User: What surface does this nanobody cover on its target, a Nif11-type protein from Cyanophyceae?

Target: MTELATQIPTSTVISMLLAINEENYSEFKKLELEFAENYGLETWEDVFNFRVMPALSKANTQWLLIQKCSKGYTVKEMA

Starting binder: QVQLVESGGGMVQPGGSLRLSCAASGFTVSGYLMSWVRRAPGKGPEWVSYIVGHNNATLYADSVKGRFTISRDNAKNTLYLQMNSLKPEDTALYYCARIRMSLMEVDYWGQGTQVTVSS

Here is the predicted structure of the unmutated complex.
């Protein structure tokens, strides 16, 4: 398996999907933080939006939304 | 250029219904997390509902659950909020928003549409 400098490791995406499938939010947050430290926030957002999210079932997606909203999410900025 | 334009607000009596629309341009709504957010007089912003574009997973605030329904029409690139059994406390400026789900931050929003529920 060849990893190009600009490619995102598939194993990292799979680990995130497994954490979500197991409903293990602390493991997911650990992986998220590690990813952002290694590749930066912009790359994390791309991977999250275009690789992680499309691979989730409806049930796993709803679970993840509940976790993120229950952590005190507020709208950061209003027009 | 990303643009969100809300419409469908108005004045309605308690118990009434309204349907809000959000016309999106510059991106495809089915690829993003979209939300309705409201700001009542004298209060901060409150999320109302979310919909995930590709699989239609939804979430509602407890205060609107069972009364409001978020939906979208991909052919029209438009997000909707059906509001039934409206109460005076639903009075607010309603915004359509695109959310960066990684940070749970509003990426873009429109000008808002006013909903007023009073007798």
């Amino acid at each position: 398996m060849t990893e190009l400098a600009t490619q995102i490791p598939t194993s990292t995406v799979i680990s995130m999907l497994l954490a979500i499938n197991e409903e293990n939010y602390s493991e997911f947050k650990k992986l998220e933080l590690e990813f952002a430290e290694n590749y930066g926030l912009e790359t994390w957002e791309d991977v999250f939006n275009f690789r992680v999210m499309p691979a989730l079932s409806k049930a796993n997606t709803q679970w993840l939304l509940i976790q993120k909203c229950s952590k005190g999410y507020t709208v950061k900025e209003m027009a | 250029q990303v643009q969100l334009v809300e419409s469908g607000g108005g004045m309605v009596q308690p118990g009434g219904s309204l349907r809000l629309s959000c016309a999106a341009s510059g991106f495809t709504v089915s690829g993003y997390l979209m939300s309705w957010v409201r700001r009542a007089p004298g209060k901060g912003p409150e999320w109302v509902s979310y919909i995930v574009g590709h699989n239609n997973a939804t979430l509602y605030a407890d205060s609107v659950k069972g009364r409001f329904t978020i939906s979208r029409d991909n052919a029209k690139n438009t997000l909707y909020l059906q509001m039934n059994s409206l109460k005076p406390e639903d009075t607010a400026l309603y915004y359509c928003a695109r959310i960066r789900m990684s940070l749970m931050e509003v990426d873009y929003w429109g000008q808002g549409t006013q909903v007023t529920v009073s007798s």

Model: It covers a largely helical face, where the target's hydrophobic F48, M53, L65 and I66 lie among charged residues such as E45 and K68, and extends to a loop carrying Y73, V75 and M78. Numbering is sequential along each chain, with no antibody scheme. All structures and binding effects here are computed, not measured.

User: If L103P were adopted in the binder, would it be worth keeping?

Model: No, predicted binding declines. L103 in CDR3 only grazes target L41, yet the mutant has no reliable placement on the target. Proline may restrict the loop's backbone unfavorably.

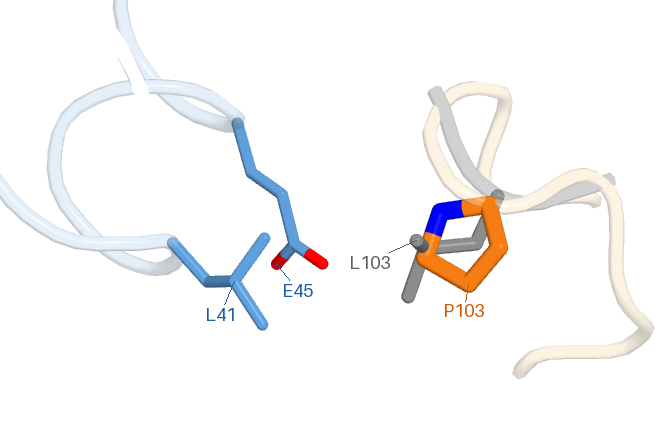
L103P is shown near target L41 and E45, with the old side chain gray, the new one orange and target residues blue. Only one of the repeated predictions is pictured each time, with dashes for its possible hydrogen bonds; the text counts only contacts that most of the models share.

User: Classify the effect of M101D on binding as increased, decreased or unchanged.

Model: Decreased, in the prediction. M101 in CDR3 rests against target F48, M53, L64, L65 and K68. With aspartate, no convincing complex emerges, plausibly because burying a charge in this mostly greasy patch is costly.

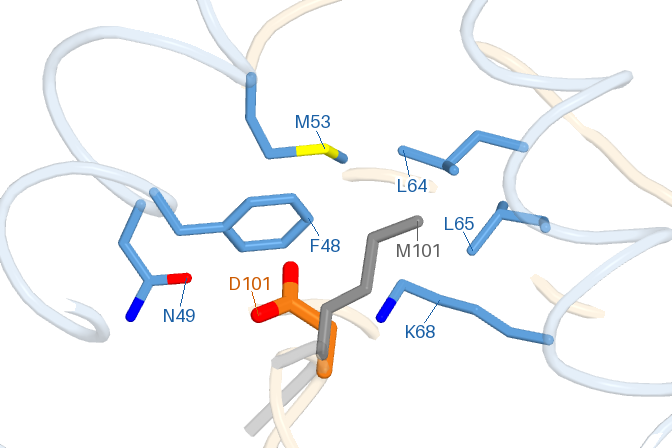
M101D is shown with target F48, M53, L64, L65 and K68.

User: Does Y50E with I99V disrupt association with the target?

Model: Yes, association is predicted to weaken. Y50 in CDR2 lies against target C69 and Y73, while I99 in CDR3 just brushes that Y73. The mutant's position is uncertain. Glutamate may suit these neighbors poorly, but neither replacement is tested alone.

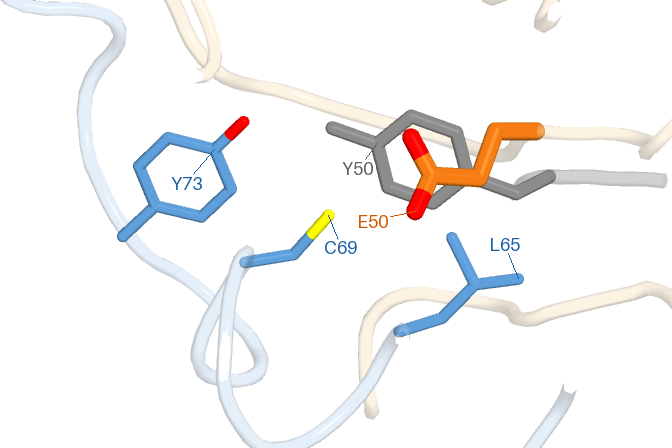
Y50E is shown with target L65, C69 and Y73.

User: Thinking about V52A with M101I. Worth it?

Model: Probably, yes. A large gain in binding is predicted, making this the running best. In CDR2, the smaller A52 eases away from target M53 and T61. I101 keeps methionine's packing against target F48 and K68, gives up M53, L64 and L65, and makes backbone hydrogen bonds to E45 and K68.

The backbone of binder S102 also bonds to target E45, and binder R100 switches its salt bridge from target E45 to E42. CDR3 may be better seated, though the credit belongs to the pair.

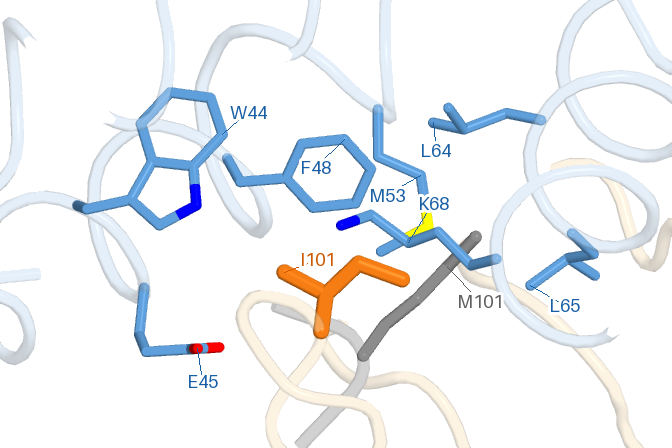
M101I is shown with target E45, F48, M53, L65 and K68.

User: Would G31A with R100N be worth keeping on top of that?

Model: No, predicted binding falls steeply. G31 in CDR1 skims target N49, F50 and M53, whereas alanine has no lasting contact. N100 hydrogen-bonds to target E45 but, being neutral, loses the salt bridge to E42. The backbone bonds from binder I101 and S102 to E45 also vanish, suggesting a loosened CDR3.

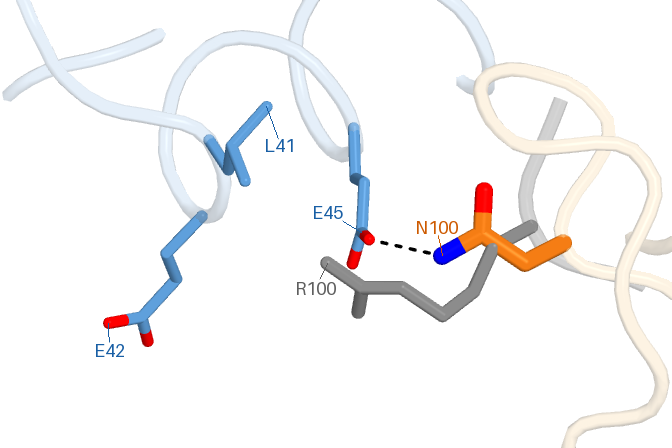
R100N is shown with target L41, E42 and E45.

User: How would you classify binding with A52Y and H54Y?

Model: Greatly decreased, by prediction. In CDR2, Y52 presses on target M53 and T61, which alanine hardly reaches, and Y54 meets target P54 as histidine does. Binder I101 gains packing but loses its backbone bond to target E45, and binder R100 moves its salt bridge back to E45. The added bulk may unsettle CDR3.

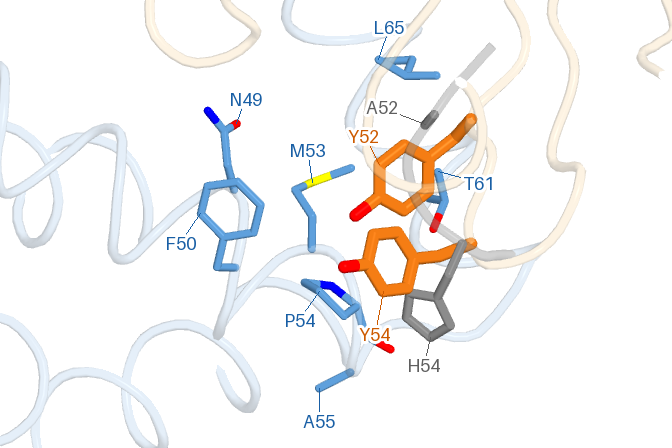
A52Y and H54Y are shown with target M53, P54 and T61.

User: Does L59T disrupt association?

Model: Yes, severe disruption is predicted. L59 in CDR2 nestles against target L65 and I66, and the mutant cannot be placed with confidence. Threonine is probably too short and polar to cover this hydrophobic stretch of helix.

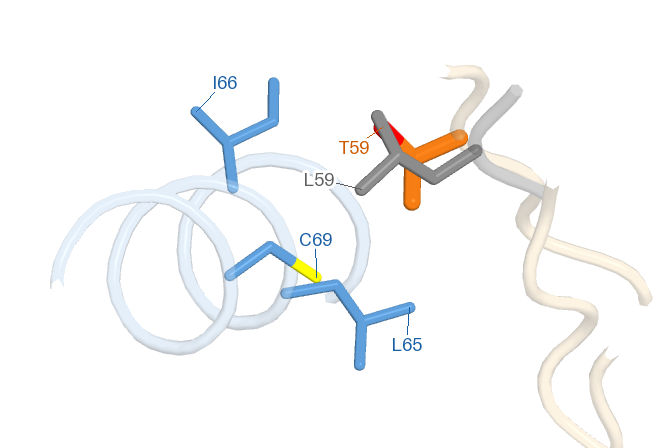
L59T is shown with target L65, I66 and C69.

User: Thinking about G31T with R100N. Worth it?

Model: Probably not; binding is predicted to fall sharply. T31 loses glycine's faint contacts. N100 again hydrogen-bonds to target E45, while the E42 salt bridge and the backbone bonds to E45 disappear. R100N is the shared suspect in both mutants, but each also replaces binder G31.

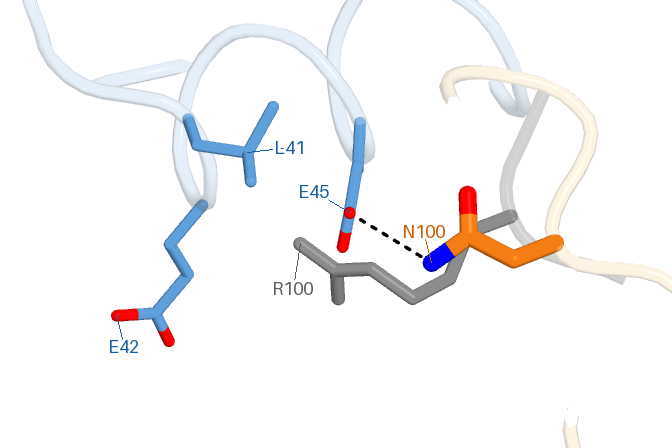
R100N is shown beside target L41, E42 and E45.

User: If Y32F and G53L were adopted, would they be worth keeping?

Model: No, modelled binding is far weaker. Y32 in CDR1 leans on target F50, and G53 in CDR2 grazes target M53. Neither new side chain holds a contact, and binder H54 leaves target P54. Extra hydrophobicity achieves little when it does not meet the target.

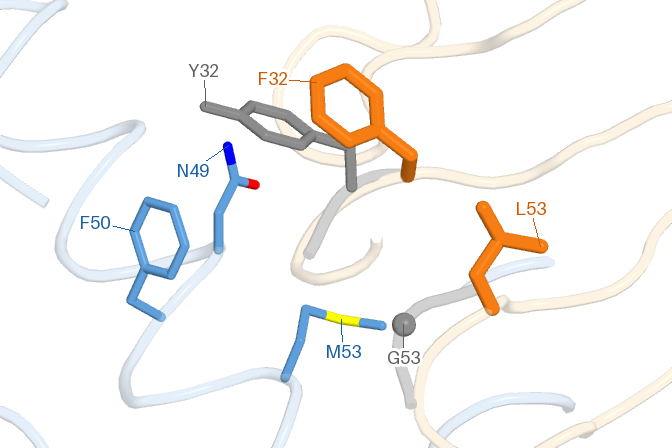
Y32F and G53L are shown with target N49, F50 and M53.

User: Classify the effect of Y50P on binding.

Model: Essentially unchanged in the prediction, so Y50 stays. Proline gives up the ring's packing against target C69 and Y73, retaining only a glancing touch on Y73. That packing appears dispensable here.

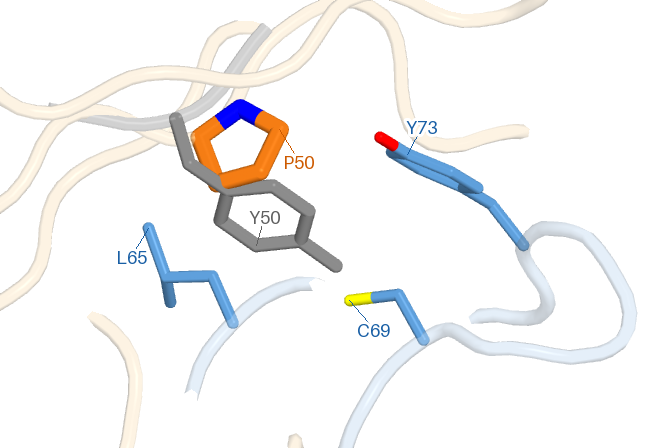
Y50P is shown with target L65, C69 and Y73.

User: Does N55T disrupt association?

Model: No, predicted association improves, and T55 joins the running best. N55 in CDR2 hydrogen-bonds to target T61 and the L56 backbone, and rests against K58. Threonine keeps only the K58 contact, while binder framework residues V37 and W47 gain packing against target V75. Those gains may outweigh hydrogen bonds that must compete with water.

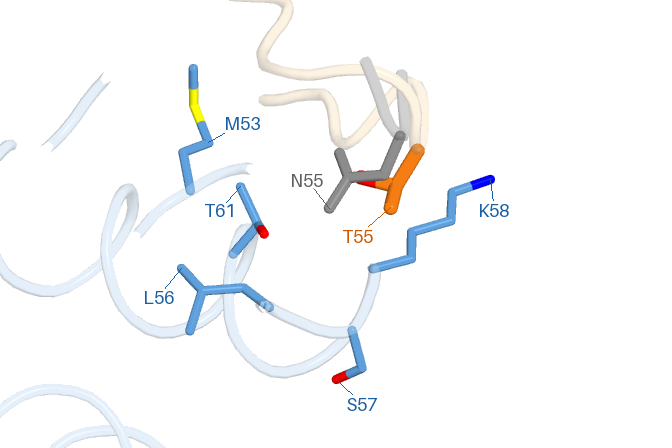
N55T is shown with target L56, K58 and T61.

User: Thinking about A57L. Worth it?

Model: Probably not; a large loss of binding is expected. A57 in CDR2 sits against target T61. Leucine reaches target Q62 and L65 instead, and the binder shifts, pulling its Y32 off target N49 and F50 and its L33 off target L65. The site seems too tight for leucine.

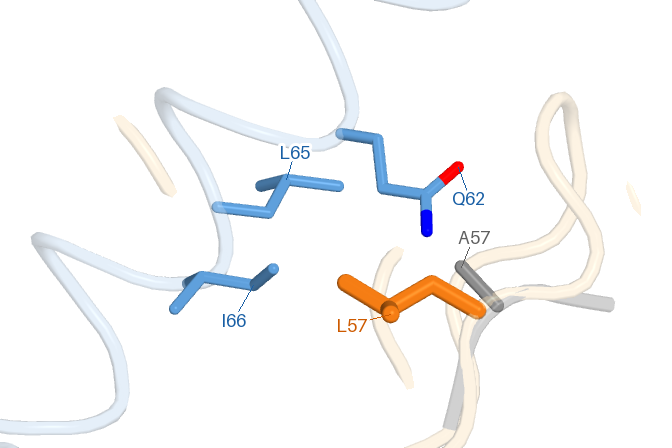
A57L is shown with target Q62, L65 and I66, the old binder overlaid on the new pose.

User: If T58H were adopted, would it be worth keeping?

Model: Not especially; predicted binding barely changes, and T58 stays. This CDR2 position hydrogen-bonds to target Q62 through its backbone, which either residue can supply.

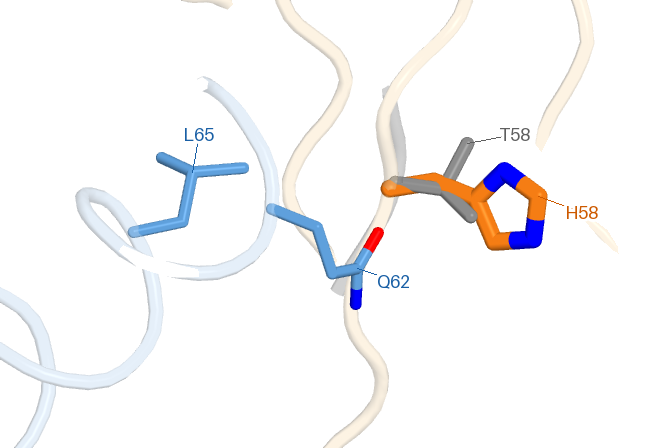
T58H is shown with target Q62 and L65.

User: Is binding increased, decreased or unchanged by G53P with T55N?

Model: A steep decrease is predicted. P53 sits more firmly on target M53 than glycine does, and N55 recovers its bonds to target L56 and T61. However, binder Y32, V37 and R100 lose contact with target N49, V75 and M78, respectively. Reversing N55T probably costs something, and proline may add strain in CDR2.

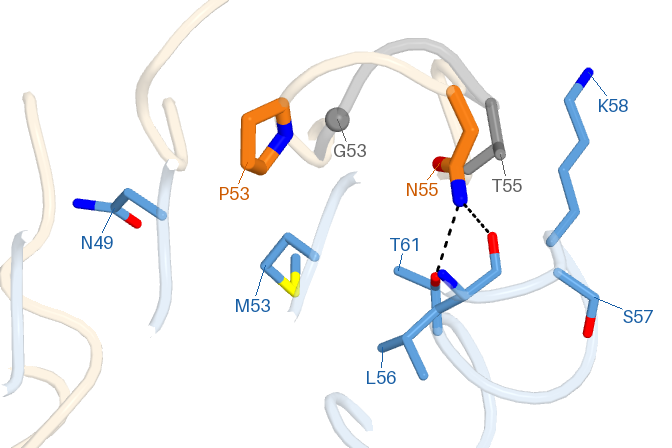
T55N and G53P are shown with target M53, L56, K58 and T61.

User: Does Y50T with I101Y disrupt association?

Model: Yes, modelled association is much weaker. T50 loses tyrosine's contact with target C69. Y101 adds packing against target F28, W44 and L64 but lacks isoleucine's backbone bond to K68, and binder V106 loses its backbone bond to target K76. Burying the Y101 hydroxyl could be costly, though either replacement may be responsible.

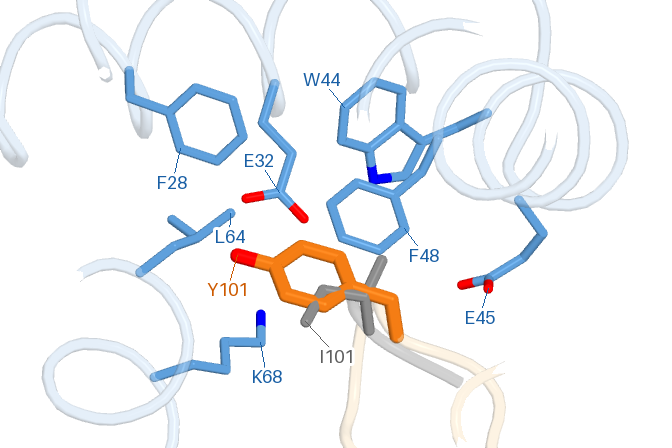
I101Y is shown with target F28, W44, F48, L64 and K68.

User: Thinking about G31N with V106P. Worth it?

Model: Probably, yes. A gain in binding is predicted, and both enter the running best. N31 settles against target F50, where glycine only skims N49 and M53. In CDR3, P106 exchanges valine's backbone bond to target K76 for packing against M78. Binder V37 and Y95 also close around M78, and binder E105 forms a salt bridge with K76. A snugger fit to this target loop may help, but the two replacements' shares are unresolved.

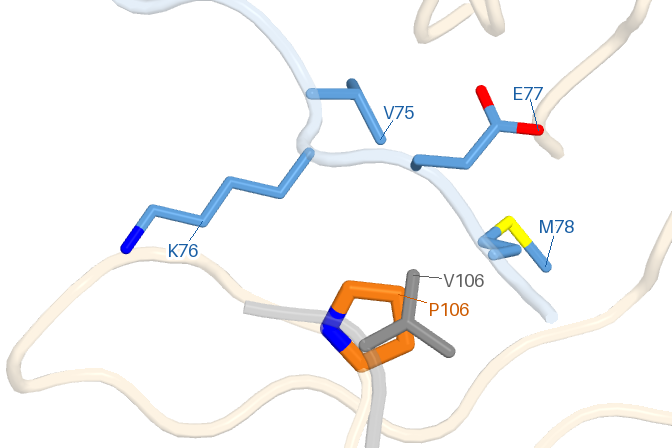
V106P is shown with target V75, K76, E77 and M78.

User: Would T55Q with N56Q be worth keeping?

Model: Not especially; expected binding is about the same, so neither is kept. Q55 rests against target K58 as threonine does, and its CDR2 neighbor at 56 hardly reaches that lysine with either side chain.

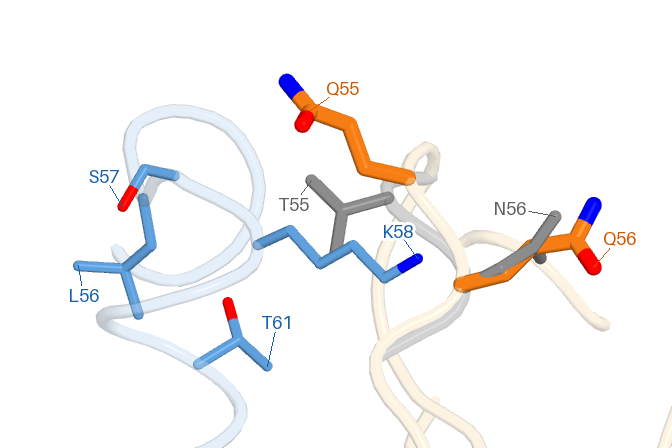
T55Q and N56Q are shown with target L56, S57, K58 and T61.

User: Classify the effect of N56G with I101F.

Model: Predicted binding is roughly unchanged, and the running best stands. G56 remains at the fringe of target K58. F101 keeps isoleucine's packing against target W44, F48 and K68 and adds F28 and L64. It retains the backbone bond to E45 but loses the one to K68, so gains and losses may cancel.

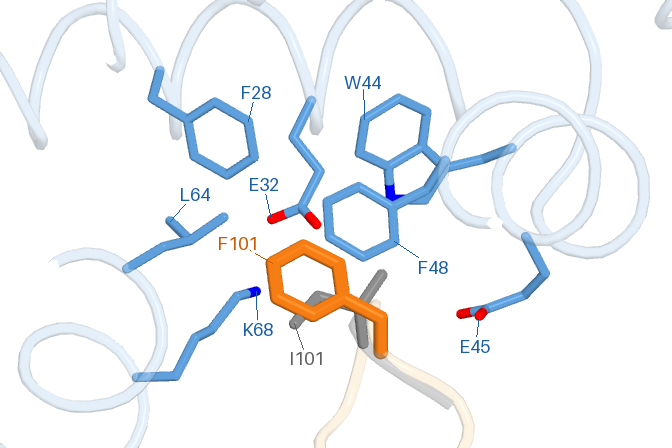
I101F is shown with target F28, W44, E45, F48, L64 and K68.

User: Which design ranks best overall?

Model: The one carrying G31N, V52A, N55T, M101I and V106P. Its predicted binding is far better than the starting binder's, and its interface is modelled with confidence.

Final binder: QVQLVESGGGMVQPGGSLRLSCAASGFTVSNYLMSWVRRAPGKGPEWVSYIAGHTNATLYADSVKGRFTISRDNAKNTLYLQMNSLKPEDTALYYCARIRISLMEPDYWGQGTQVTVSS

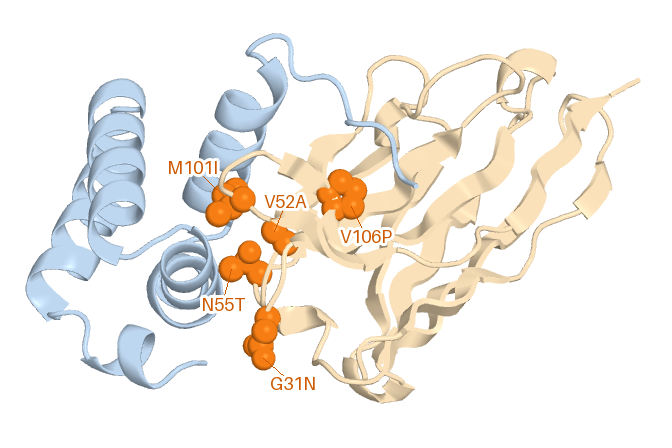
The whole final complex is shown with the target pale blue, the binder pale orange and side chains that differ from the start as orange spheres.

User: What does this target want from a binder?

Model: The predictions favor hydrophobic side chains on the target's helices: leucine at binder 59 against target L65 and I66, and isoleucine or perhaps phenylalanine at binder 101 against target W44, F48 and K68. They also favor a CDR3 that retains R100 and offers backbone hydrogen bonds to target E45.

At one edge of the best design, binder N31 and Y32 cover target F50. At the other, binder V37, Y95, P106 and W109 surround target M78, and binder E105 pairs with target K76. In CDR2, the favored combination is alanine at 52 and 57, glycine at 53 and threonine at 55, while 56 and 58 appear tolerant.

The predictions argue against aspartate at binder 101, threonine at 59, leucine at 57 and proline at 103. Added bulk at 52 to 54, tyrosine at 101 and asparagine at 100 also look risky, though that evidence comes only from paired replacements.